Nanobody replacements against a fungal 2-iminobutanoate/2-iminopropanoate deaminase

The target is a 2-iminobutanoate/2-iminopropanoate deaminase from leotiomyceta, and the binder is a 124-residue nanobody.

Target sequence: MPGKTPVNTNKAPKALPGIYNQAIVANGMVFCSGVVALDSDTMKIKEGDVKAHTHDIIQNLTVILEAAGTSLDNAVKVNVFLSDMNDFAAMNEVYMQYWGDIKPCRTCVSVKTLPYNTDVEIECTAVLP

Starting nanobody: QVQLQESGGGLVQAGGSLRLSCTTSGRTSSIFAVSWFRQAPGEEREFVGAILTRDDYTHYADSVKGRFTISRDNAKNTFYLQMNSLKTEDTAVYYCAAKVKPSASTLPSYYDYWGQGTQVTVSS

The site is mostly helical and includes target residues A52, H55, Q59, T62 and E66, with Q97, Y98 and the loop residue W99 nearby. Numbering runs sequentially along each chain, with no antibody scheme. Nothing here is measured: structures and effects on binding all come from a model. Each step modifies the parent sequence, meaning the best design so far.

L52->R, in the binder's CDR2, gives a large predicted loss. The leucine rests against target Y98, whereas the arginine variant cannot be placed reliably. A long, charged side chain may be a poor fit for this aromatic surface.

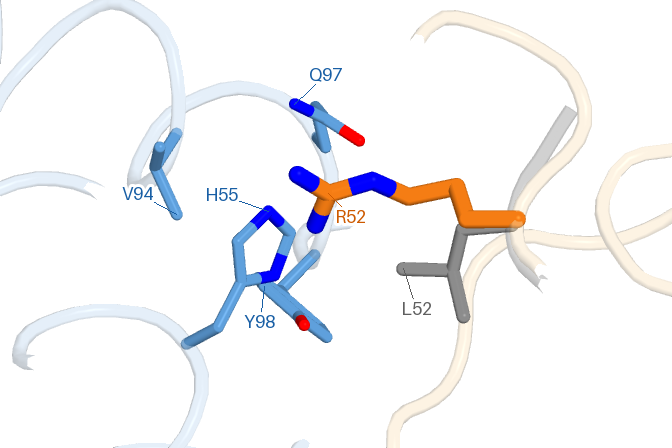
L52->R laid onto the parent's pose, with the old side chain gray, the new one orange, and target H55, V94, Q97 and Y98 blue. Dashes in these pictures mark polar contacts in a single prediction; the discussion ignores those that don't recur across predictions.

L52->Y with Y110->H in CDR3 is also a large predicted loss. The new tyrosine keeps the contact with target Y98 and adds a hydrogen bond to target Q59, while position 110 gives up its faint contact with target E66 and S71. The added bond does not rescue the pair, and either replacement could be responsible.

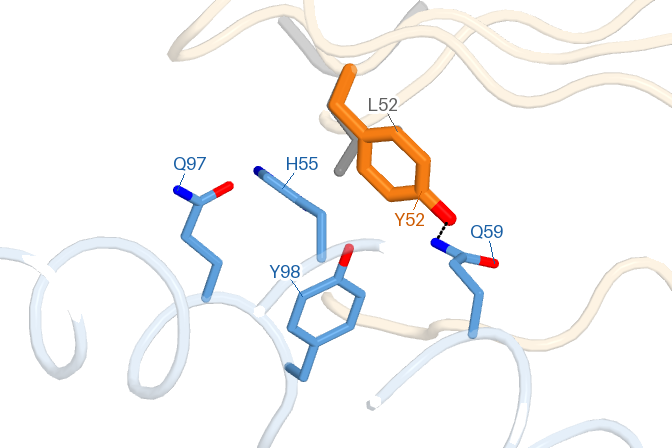
L52->Y beside target H55, Q59, Q97 and Y98.

D55->E in CDR2 brings a large predicted loss. The aspartate hydrogen-bonds to both target H55 and Q97; with glutamate, no dependable binding arrangement emerges. Since the charge is unchanged, the extra methylene probably carries the carboxylate out of position.

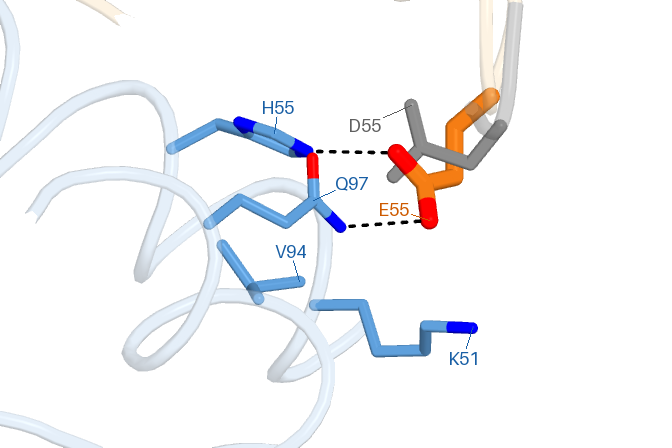
D55->E with target K51, H55, V94 and Q97.

A104->S in CDR3 yields a predicted loss. Alanine nestles among target I58, Q59, T62 and Y98. Serine gains a hydrogen bond to T62 but loses I58, suggesting that the hydroxyl costs more in space or desolvation than its bond returns.

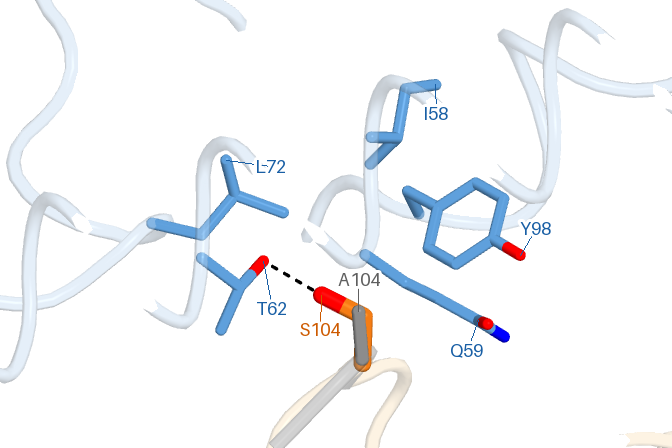
A104->S among target I58, Q59, T62, L72 and Y98.

F32->M in CDR1 together with L52->M produces a predicted gain. Binder F32 lies against target Q97 and Y98, while M32 only grazes Q97. Binder M52 keeps target Y98 and also reaches H55, and binder P102 picks up target W99. Flexible methionine may fit the two target rings better than branched leucine, though this step cannot divide the credit. Both replacements enter the parent sequence.

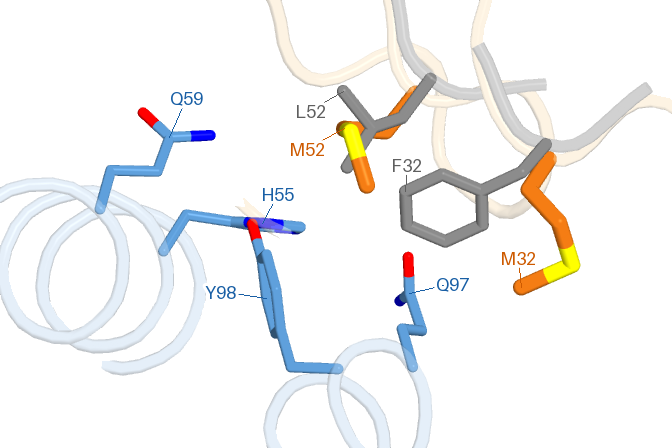
F32->M and L52->M near target H55, Q59, Q97 and Y98.

Pairing S105->D with L107->I in CDR3 leads to a large predicted loss. Position 105 switches its hydrogen bond from target E66 to Q59, and isoleucine scarcely reaches E66, against which leucine sits. Binder A104 also loses target I58, Q59 and Y98, although binder M32 and P102 gain contact with Q97. Repulsion between the aspartate and E66 may displace the loop.

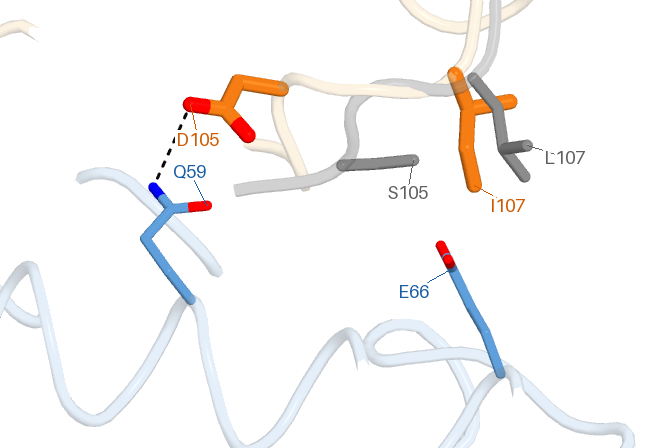
S105->D and L107->I with target Q59 and E66, the parent laid onto the new pose.

R54->K with D56->G, both in CDR2, leaves the prediction essentially unchanged. Lysine leans on target Q97 as arginine does, and binder position 56 has no lasting target contact in either form. Neither replacement is kept.

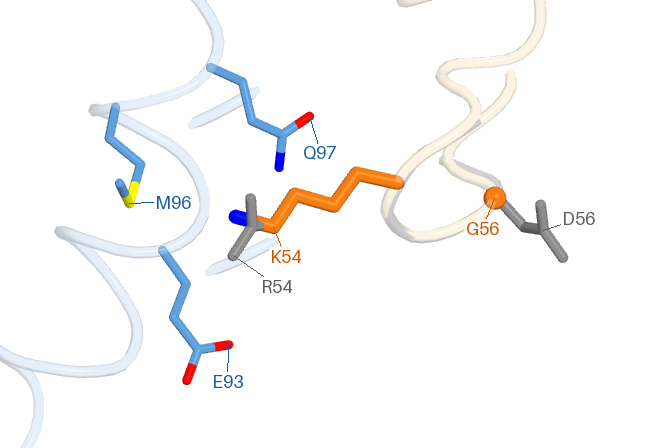
R54->K and D56->G near target E93, M96 and Q97.

A large predicted loss follows R54->G with Y57->N, also in CDR2. In the parent, R54 meets target Q97 and Y57 covers target A52 and H55. The variant has no trustworthy placement, plausibly because two large contact side chains shrink at once.

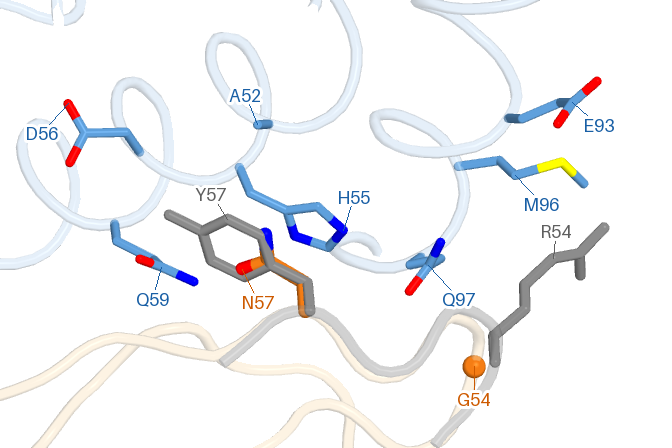
R54->G and Y57->N with target residues including A52, H55 and Q97.

H59->Y in CDR2 plus L107->K is a predicted loss. Tyrosine still touches target Q59 but lacks the histidine's hydrogen bond to it. Lysine lies against target E66 as leucine does, with no salt bridge appearing despite the opposite charges. The missing hydrogen bond is a possible cause.

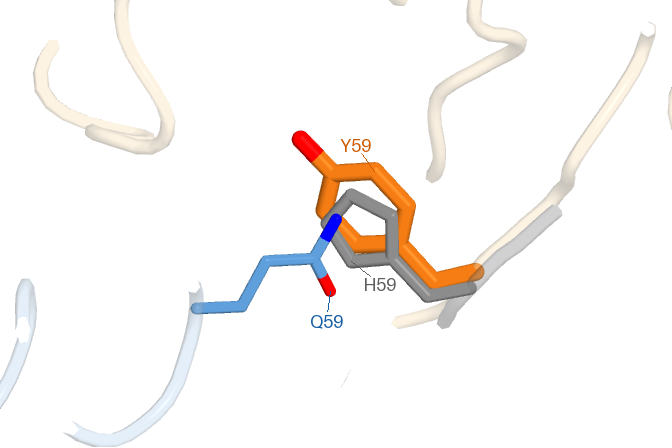
H59->Y beside target Q59.

S105->H alone results in a predicted loss. The serine's hydrogen bond to target E66 disappears, histidine settles against target Q59 and Y98, and binder A104 leaves target I58 and Q59. New hydrogen bonds join binder Y110 to target E66 and the backbones of binder S103 and target Q97, but they apparently do not compensate for the rearranged loop.

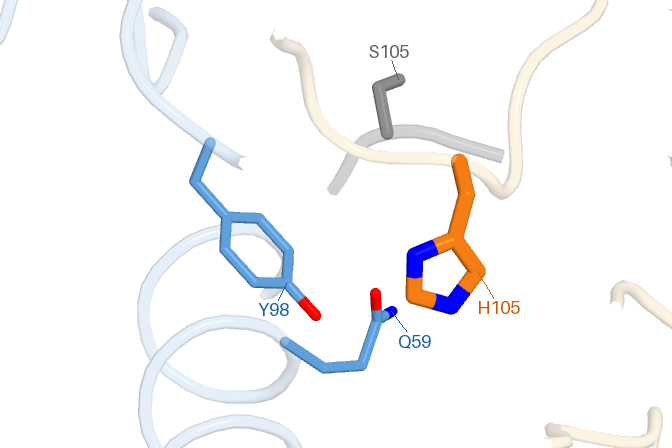
S105->H with target Q59 and Y98, the parent laid onto the new pose.

R54->K by itself is predicted to be about neutral. Contact with target Q97 persists, so either long, basic side chain seems to serve. The parent sequence retains arginine.

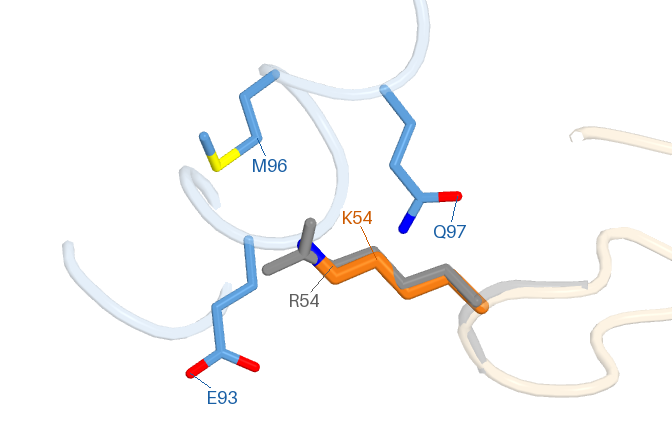
R54->K near target E93, M96 and Q97.

Y57->Q combined with S103->H in CDR3 gives a large predicted loss. The parent's Y57 lies over target A52 and H55, while its S103 just brushes target Q97 and Y98. The variant's position is too uncertain for contacts to show which replacement matters.

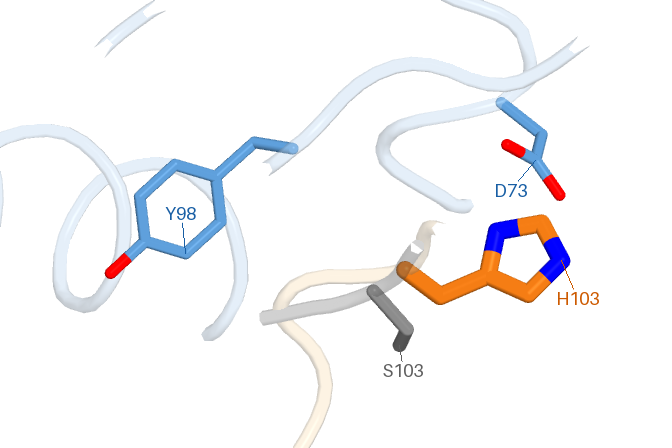
S103->H laid onto the parent's pose, with target D73 and Y98.

Y57->T on its own causes a large predicted loss. The ring that covers target A52 and H55 is gone, and no reliable complex is found. This step isolates position 57 and suggests that a short polar side chain cannot stand in for a broad aromatic face.

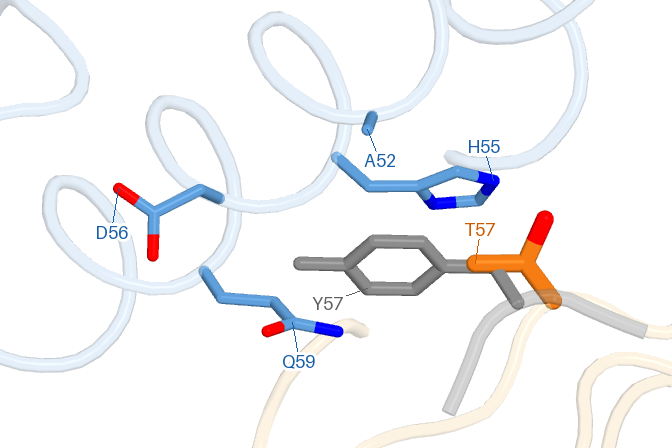
Y57->T with target A52, H55, D56 and Q59.

M52->Y comes out as a predicted loss. Both side chains contact target H55 and Y98, and binder M32 even sits more firmly on target Q97, so the contacts do not explain the result. The rigid ring may simply fit less well.

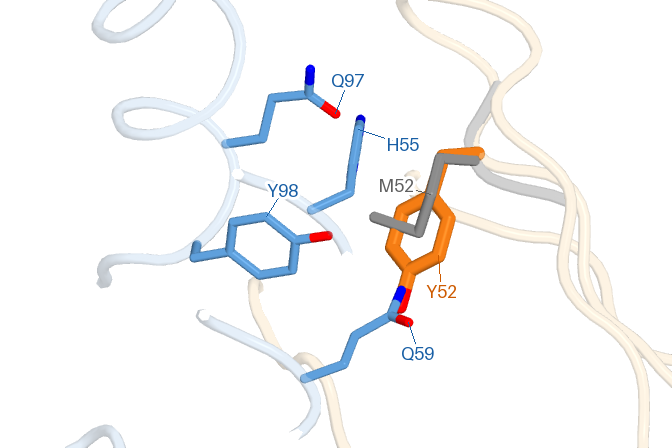
M52->Y beside target H55, Q59, Q97 and Y98.

Y57->F with H59->Y registers a predicted loss. Phenylalanine preserves the contacts with target A52 and H55, while tyrosine again lacks the hydrogen bond to target Q59. That bond is missing in both steps containing H59->Y, which points to the histidine, though neither tests it alone.

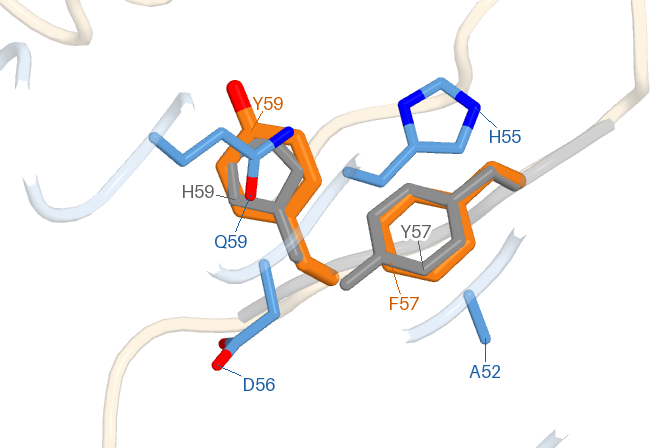
Y57->F and H59->Y with target A52, H55, D56 and Q59.

A104->G delivers a predicted gain. The alanine's close contacts with target I58, Q59, T62 and Y98 give way to glancing ones with Q59, T62, L72 and Y98, so added contact is not the explanation. Glycine may relieve crowding or allow a more favorable backbone turn. It joins the parent sequence.

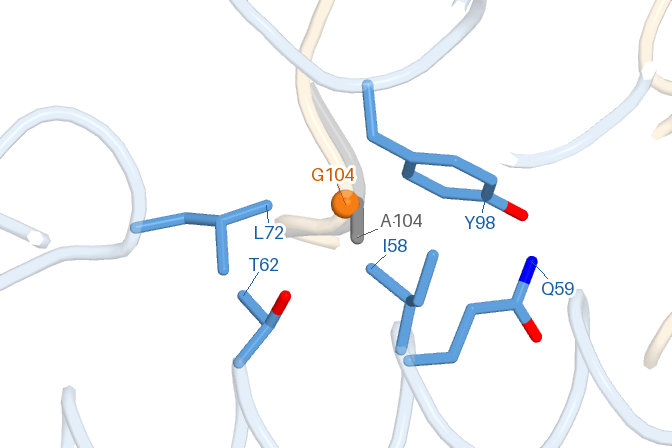
A104->G among target I58, Q59, T62, L72 and Y98.

With S105->M comes a large predicted loss. The hydrogen bond to target E66 is lost as methionine moves against target Q59 and bonds to it through the backbone. Binder H59 loses its own bond to Q59, so the replacement appears to disturb two polar anchors.

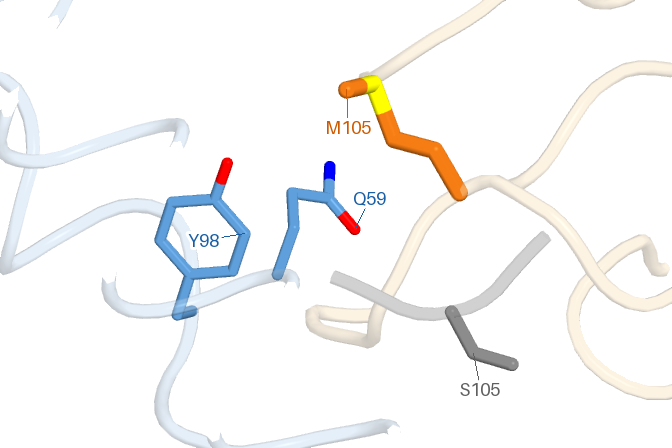
S105->M with target Q59 and Y98, the parent laid onto the new pose.

G104->R is a large predicted loss. Glycine skims target Q59, T62, L72 and Y98, and the arginine variant finds no convincing placement. The space is probably too tight, in keeping with glycine outdoing alanine and alanine outdoing serine.

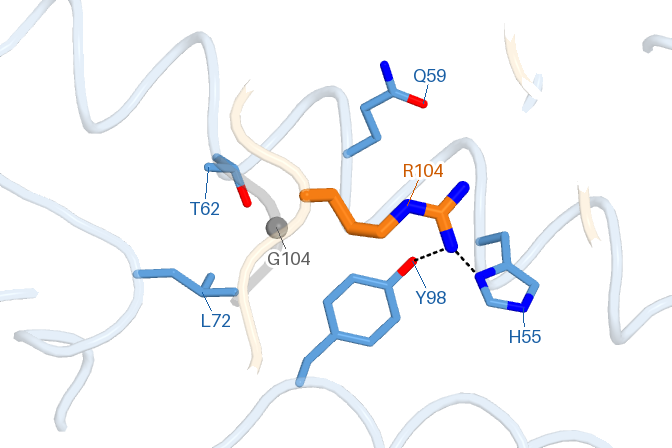
G104->R with target H55, Q59, T62, L72 and Y98.

The best design overall carries F32->M, L52->M and A104->G. It shows a large predicted gain over the start, and its interface is modelled with confidence.

Final nanobody: QVQLQESGGGLVQAGGSLRLSCTTSGRTSSIMAVSWFRQAPGEEREFVGAIMTRDDYTHYADSVKGRFTISRDNAKNTFYLQMNSLKTEDTAVYYCAAKVKPSGSTLPSYYDYWGQGTQVTVSS

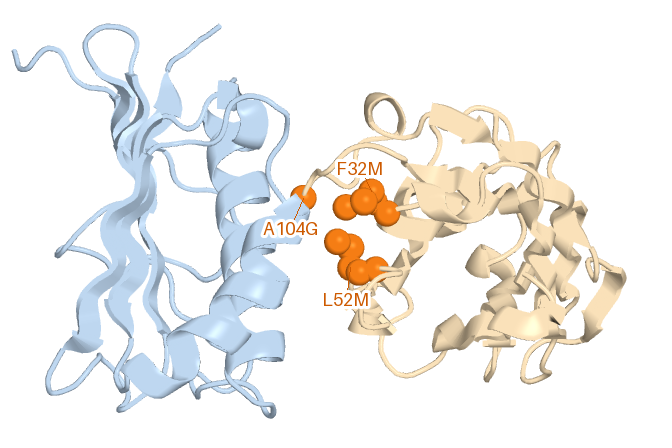
The final complex, with the target pale blue, the binder pale orange and side chains that differ from the start as orange spheres.

The predictions favor a binder whose CDR2 gathers around target H55. That means a short carboxylate at binder 55 bonding to target H55 and Q97, an aromatic ring at 57 over target A52 and H55, and a flexible hydrophobic residue at 52 against target H55 and Y98. Methionine fills that last role, though its gain is seen only alongside binder M32. Histidine appears preferred at binder 59 for its bond to target Q59, while 54 accepts arginine or lysine.

In CDR3, the predictions favor glycine at 104 and serine at 105, the latter bonding to target E66. They are flanked by binder P102 on target Y98 and W99, and binder L107 on E66. The changes to avoid are bulk at 104 or 105, arginine or tyrosine at 52, a longer acid at 55 and removal of the ring at 57. A new hydrogen bond is not enough reason to expect tighter binding at this site, where fit seems to matter more.